User: The target is a bacterial 5-hydroxyisourate hydrolase: MGLSTHILDLVTGMPAKGVKVSLSIDGEPAGESVTNDDGRCTDLLGARPLKAGVYRLVFHAGDYLGRSDEPPFFDVIPIDFTVTDTERHYHVPLLLSPFGYSTYRGS
The starting nanobody, numbered sequentially along the chain, is: QVQLQESGGGLVQAGGSLRLSCAASGSDSPILIMDWDRQAPGKQRELVATIDFNGIPNYADSVKGRFTISRDNAKNTVYLQMNSLKPEDTAVYYCNAVYPDEDGDPVLYWGQGTQVTVSS

The predicted pose of the binder on its target:
């Protein structure tokens, strides 16, 4: 599809299952899903084509990180990016730890 | 095949210093993030420090101010400078590296570990 993500838990070395991820486009809600066993959301847009705009992925990491013995530092992690070329796939993975995170354009 | 080679572990007195190194080889892809984990006997493995492609480090609270992670992109090598060592720092230290695969997914590779022992 046109938009995908993947969450790697740097503590476990495994995909982060069960993380809620929401999408908005130009400030309007566009989709919401929960990461599967592979740490992926493959249904954020569903069958809809990409449109140009400012996309925001919000990773609801706090509940996931709170499954440890310590209260989580991060609650939500918003990642903004711009889609201009609607003929390509955008892959936006998250590398997650309790004390830091990283993202990159995977496509 | 990606390989990670750790070195620099050993025995040191409390208050001393060690520098760990981890050299990565076997891929032409840039390394997205490198990190150090540690595992003491009978304890869970814990993430100690990370450094991403932009050189931004992050540290666990237990080592902040004492340990410094750095990377040399020309050598595909990450370092952990450990100062003011305490007996509680005794553990096997593991290097990890995350590479993008052909589809852009992050794939984590583990090192074999190097023993650090801090005597009181």
């Amino acid at each position: 599809m046109g938009l995908s993500t993947h969450i790697l838990d740097l503590v476990t070395g495994m995909p982060a299952k069960g993380v809620k991820v929401s999408l908005s486009i130009d400030g309007e809600p566009a989709g919401e899903s929960v990461t599967n066993d592979d740490g992926r959301c493959t249904d954020l847009l569903g069958a809809r084509p990409l449109k140009a705009g400012v996309y925001r992925l919000v990773f609801h990491a706090g509940d996931y990180l709170g499954r440890s013995d310590e209260p989580p530092f991060f609650d939500v992690i918003p990642i903004d990016f711009t889609v201009t070329d609607t003929e390509r796939h955008y892959h936006v993975p998250l590398l997650l730890s309790p004390f830091g995170y990283s993202t990159y354009r995977g496509s | 095949q990606v390989q990670l080679q750790e070195s620099g572990g050993g025995l040191v007195q409390a208050g001393g210093s060690l520098r760990l190194s981890c050299a990565a080889s076997g891929s032409d892809s840039p390394i997205l993030i490198m990190d150090w984990d540690r595992q003491a006997p009978g304890k869970q493995r814990e993430l100690v420090a990370t450094i991403d492609f932009n050189g931004i480090p992050n540290y666990a609270d237990s080592v902040k101010g004492r340990f410094t992670i750095s990377r040399d992109n020309a050598k595909n090598t990450v370092y952990l400078q450990m100062n003011s060592l305490k007996p509680e720092d005794t553990a096997v230290y593991y290097c990890n590296a995350v590479y993008p695969d052909e589809d852009g997914d992050p794939v984590l590779y583990w090192g074999q570990g190097t023993q650090v022992t801090v005597s009181s």
Where do they meet?

Advisor: The binder's CDR3 lies against target His6, Leu8, Arg40, His91, Pro93, Leu95 and Tyr104. CDR1 reaches target Leu10, Leu95 and Tyr104, while CDR2 and the framework cover Val11, Phe99 and Ser102. All structures and outcomes here are computed, with no experiment behind them. The parent is always the best design so far.

User: Does D35V+V98Y+D103H+G104I help or hurt predicted binding?

Advisor: It hurts. In the parent, binder Val98 rests on target Leu8, and binder Gly104 makes a backbone hydrogen bond to target Tyr104. The variant has no reliable pose, so no individual mutation can be blamed.

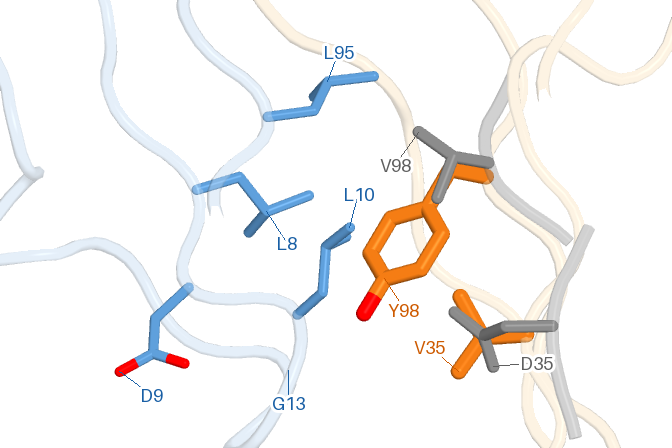
V98Y and D35V near target Leu8, Leu10 and Leu95, with old side chains gray, new ones orange and target residues blue. Throughout, dashed lines are the polar contacts of just the one model drawn; the text counts only contacts that most of the models share.

User: Is D35K+N58D+V98Y+G104Q predicted to be stronger, weaker or unchanged?

Advisor: Much weaker, again without a dependable pose. Binder Asn58 lies against target Phe99, where a charge may be unwelcome, but the other mutations could equally be responsible.

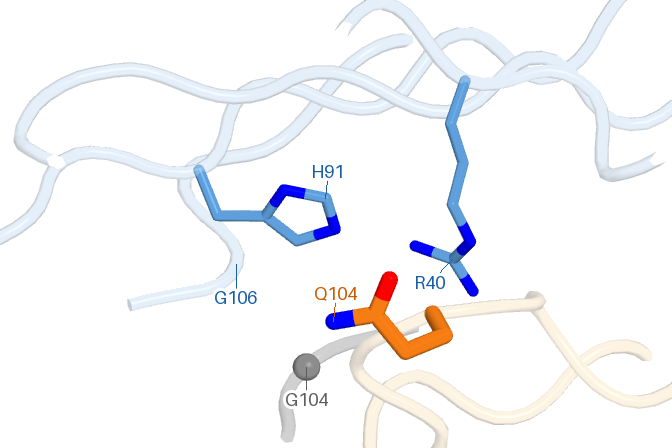
G104Q, laid onto the parent's pose, near target Arg40, His91 and Gly106.

User: Up, down or flat for G104D?

Advisor: Predicted binding goes up, making this the parent. Binder Asp104 keeps the backbone bond to target Tyr104, rests against target Gly106 and hydrogen-bonds to the backbone of Ser107. Glycine has no side chain to offer, so aspartate probably helps by securing the target's tail.

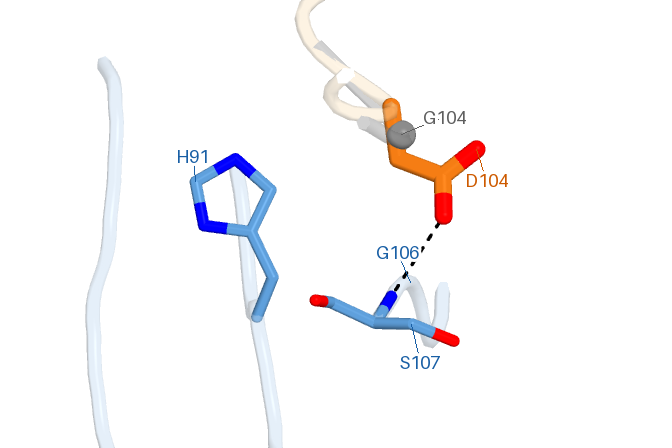
G104D beside target His91, Gly106 and Ser107.

User: Is L32F+Y59N+P100L+D104N tighter or looser than the parent?

Advisor: Far looser, by prediction. It alters binder Leu32 and Pro100, both near target Tyr104, and removes Asp104's charge. With no trustworthy pose, the cause stays open.

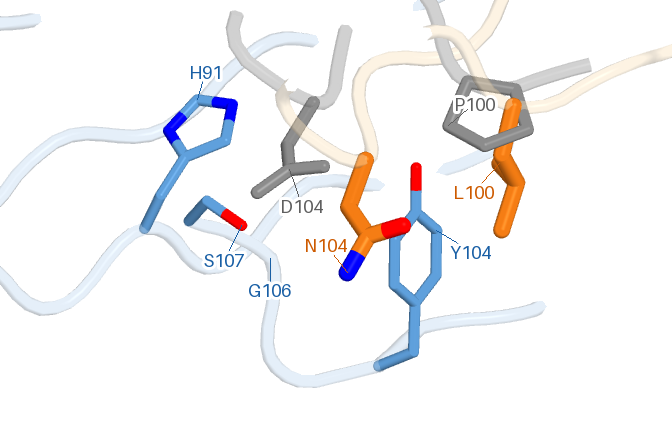
D104N and P100L near target Tyr104, Gly106 and Ser107.

User: Stronger or weaker for N58Y+D104S?

Advisor: Much weaker in the model, and the pose is uncertain. Serine may be too short to replace aspartate at the target's tail, or tyrosine may crowd target Phe99.

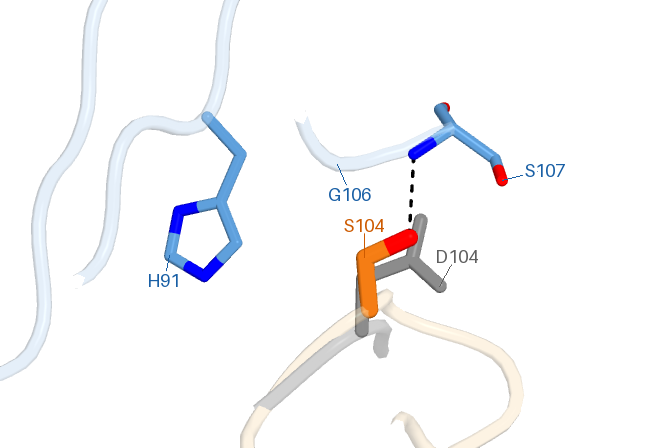
D104S near target His91, Gly106 and Ser107.

User: Does I33K help or hurt?

Advisor: It hurts predicted binding badly, leaving no convincing pose. Binder Ile33, in CDR1, sits on target Leu95. Lysine would bring a charge onto that hydrophobic surface, probably at a high cost in lost hydration.

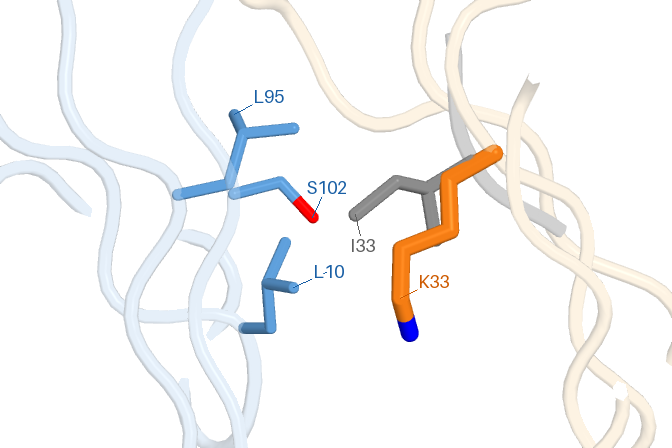
I33K near target Leu10, Leu95 and Ser102.

User: How would you class N58D+Y59N+D104N+P106M: stronger, weaker or no change?

Advisor: A far weaker predicted binder. Binder Pro106 nestles among target His6, Leu8, Pro93 and Leu95, and flexible methionine might lose that fit. No firm pose emerges, however, and the mutations cannot be separated.

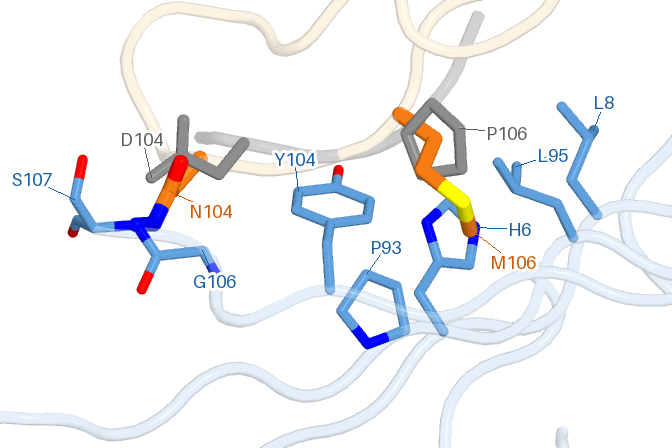
P106M and D104N near target His6, Leu8, Pro93, Leu95 and Ser107.

User: Does D105E send binding up, down or nowhere?

Advisor: Sharply down, in the prediction. Binder Asp105 forms a salt bridge with target Arg40 and a hydrogen bond with His91. Glutamate keeps both and adds a hydrogen bond to target His6, so the contacts don't explain the drop. The longer side chain may strain the loop.

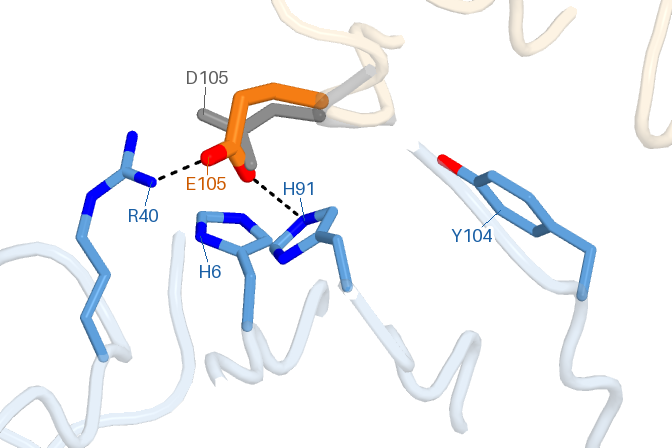
D105E among target His6, Arg40 and His91.

User: Tighter or looser with T50V+Y59W?

Advisor: Neither; predicted affinity about matches the parent, which stays. In CDR2, binder Val50 meets target Phe99 more fully than threonine does, while Trp59 only grazes it, as tyrosine does.

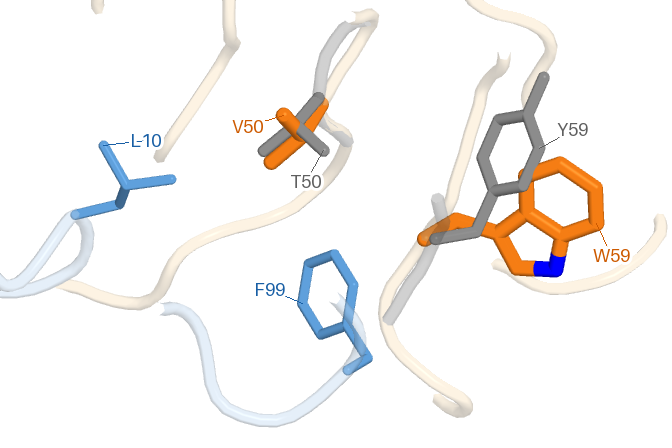
T50V and Y59W near target Leu10 and Phe99.

User: Is T50F stronger or weaker?

Advisor: Stronger by prediction, and it becomes the parent. Where threonine only brushes target Phe99, binder Phe50 lies against target Leu10, Ser97, Phe99, Gly100 and Tyr101. The broad ring seems to fill a largely nonpolar space.

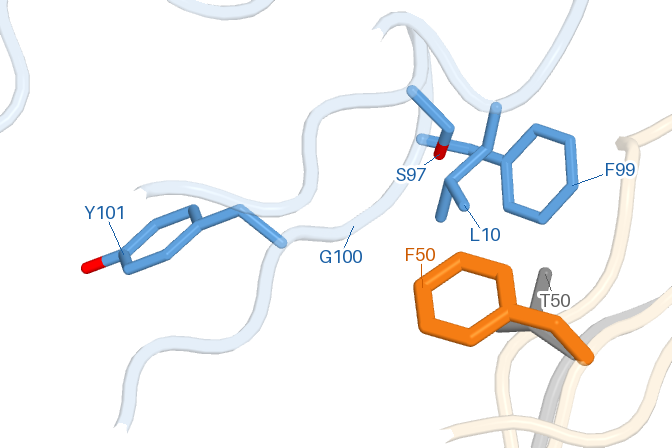
T50F against target Leu10, Ser97, Phe99, Gly100 and Tyr101.

User: Does F50L help or hurt?

Advisor: It hurts greatly in the model. Binder Leu50 only skims target Leu10 and Ser97, losing the ring's other contacts, and binder Val98 leaves target Leu8. Hydrophobicity alone appears insufficient; size and flat shape probably matter.

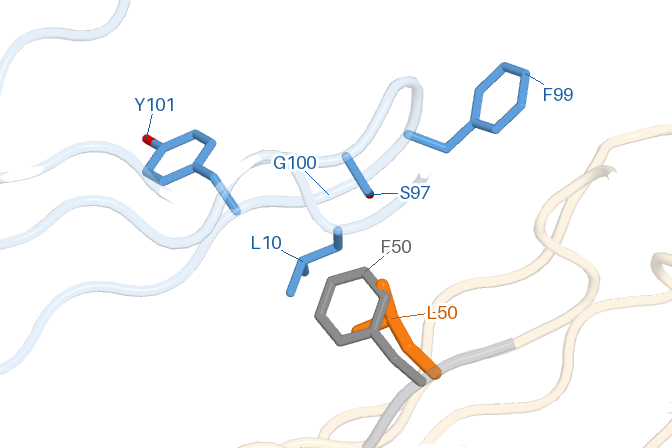
F50L near target Leu10, Ser97, Phe99 and Tyr101.

User: Where does L32M+L108K fall: stronger, weaker or unchanged?

Advisor: Stronger, as computed, so both mutations carry forward. Binder Met32 rests on target Tyr104, as leucine does. In CDR3, Lys108 keeps leucine's contact with target Gly13 and adds a hydrogen bond to the backbone of target Leu10. That bond is a plausible reason, though neither mutation is tested alone.

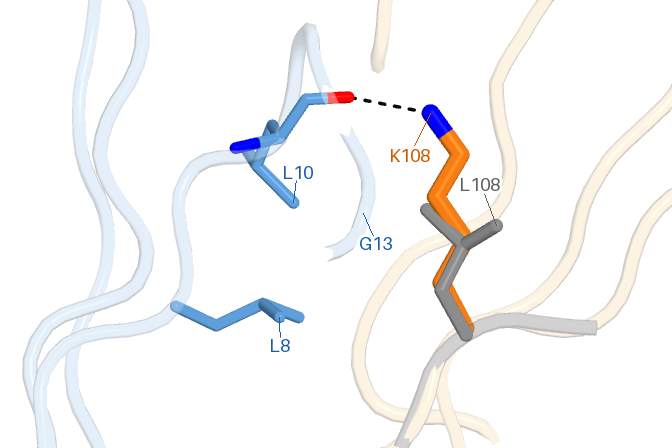
L108K beside target Leu8, Leu10 and Gly13.

User: Up, down or flat for M32S+D103E+D105L+P106D?

Advisor: Predicted binding goes far down. Binder Leu105 cannot form aspartate's salt bridge to target Arg40 or its hydrogen bond to His91. Binder Asp106 puts a charge against target Leu8 and Leu95, and binder Asp104 loses its backbone bond to target Tyr104. Together these likely outweigh the hydrogen bonds gained by binder Glu103 and Asp106.

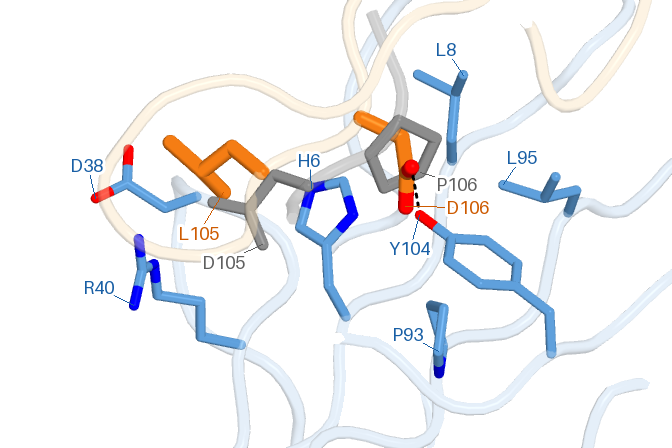
P106D and D105L near target His6, Leu8, Arg40 and Leu95.

User: Is Y59L tighter or looser than the parent?

Advisor: Neither; computed affinity is about equal, and the parent stays. Tyrosine and leucine both make only glancing contact with target Phe99, suggesting this position is peripheral.

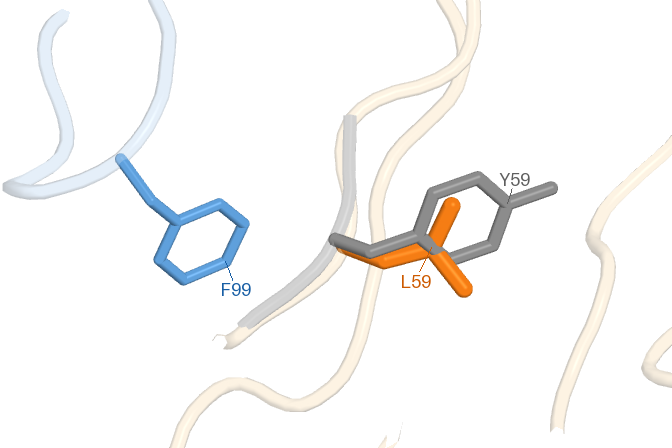
Y59L near target Phe99.

User: Stronger or weaker for I33V+F53H+P57I+Y59L?

Advisor: Stronger in the prediction, giving a new parent. Binder Val33 stays on target Leu95, and His53 reaches target Tyr104, whereas phenylalanine has no steady contact. Binder Val98 also gains target Leu95, while Ile57 and Leu59 contribute little direct contact. The histidine may help, but the credit belongs to the set.

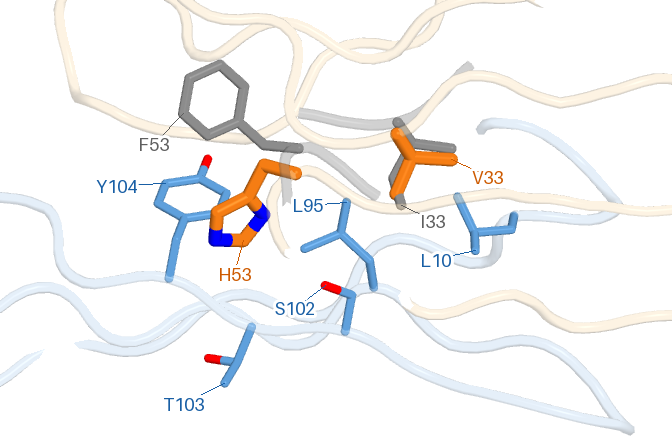
I33V and F53H near target Leu10, Leu95 and Tyr104.

User: Does H53N+L59Q+D103G+D104E help or hurt?

Advisor: It hurts predicted binding severely, and no pose is credible. It removes binder His53's ring from target Tyr104 and lengthens binder Asp104 beside the target's tail. Either could matter, as could a looser CDR3 with glycine.

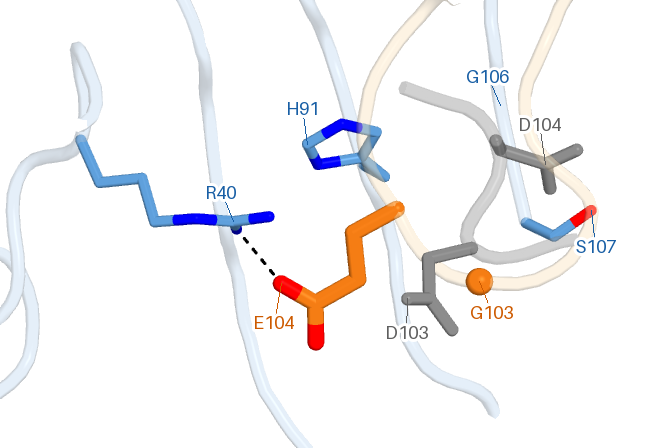
D104E and D103G near target Arg40, His91, Gly106 and Ser107.

User: Does F50T come out stronger, weaker or unchanged?

Advisor: Weaker, as modelled. Threonine gives up the ring's contacts with target Leu10, Gly100 and Tyr101 and hardly reaches Phe99, so the ring's advantage holds in this parent too.

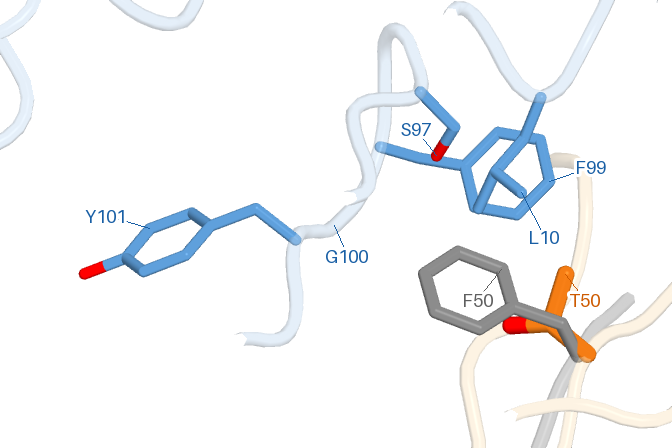
F50T near target Leu10, Phe99, Gly100 and Tyr101.

User: Up, down or flat for N58L?

Advisor: Down, by prediction. Binder Asn58 touches target Phe99 and Gly100, while leucine keeps only Phe99. Binder Phe50 also loses both residues, and binder Leu47 loses target Val11, so leucine may disturb its neighbors' packing.

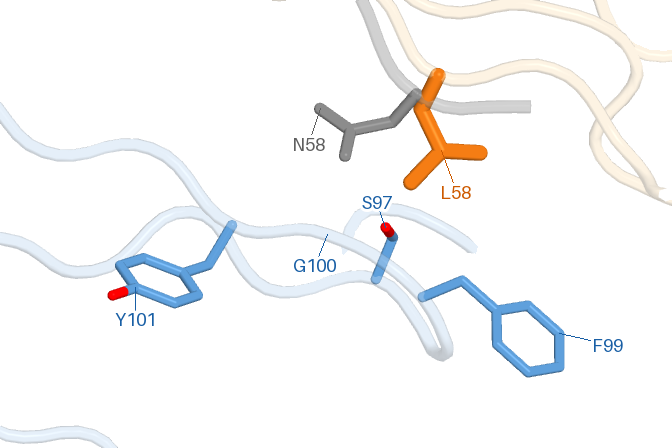
N58L near target Ser97, Phe99, Gly100 and Tyr101.

User: Which design is best overall?

Advisor: The one carrying L32M+I33V+T50F+F53H+P57I+Y59L+G104D+L108K, predicted to bind far better than the start, with a confidently modelled interface: QVQLQESGGGLVQAGGSLRLSCAASGSDSPIMVMDWDRQAPGKQRELVAFIDHNGIINLADSVKGRFTISRDNAKNTVYLQMNSLKPEDTAVYYCNAVYPDEDDDPVKYWGQGTQVTVSS

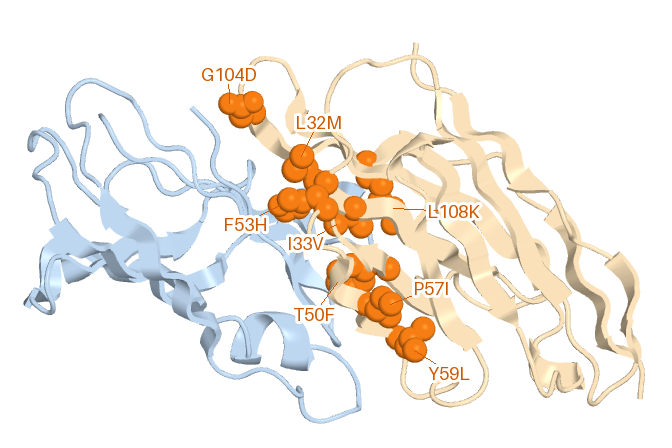
The final complex, with the target pale blue, the binder pale orange and side chains that differ from the start as orange spheres.

User: What does this target want from a binder?

Advisor: The predictions favor phenylalanine at binder position 50, against target Leu10 and the Phe99 to Tyr101 stretch, with Asn58 alongside. They favor a branched hydrophobic residue at binder position 33, on target Leu95. In CDR3 they favor Asp104 for the target's tail and Asp105 for target Arg40 and His91. The best design also keeps binder Val98 and Pro106 on target Leu8 and Leu95.

Binder Met32 and His53 on target Tyr104, and Lys108 at the backbone of target Leu10, have support only in combination. Binder position 59 tolerates leucine or tryptophan.

The predictions argue against a charge facing target Leu95, a smaller side chain at binder position 50, leucine at 58, and lengthening Asp105, even when its salt bridge survives.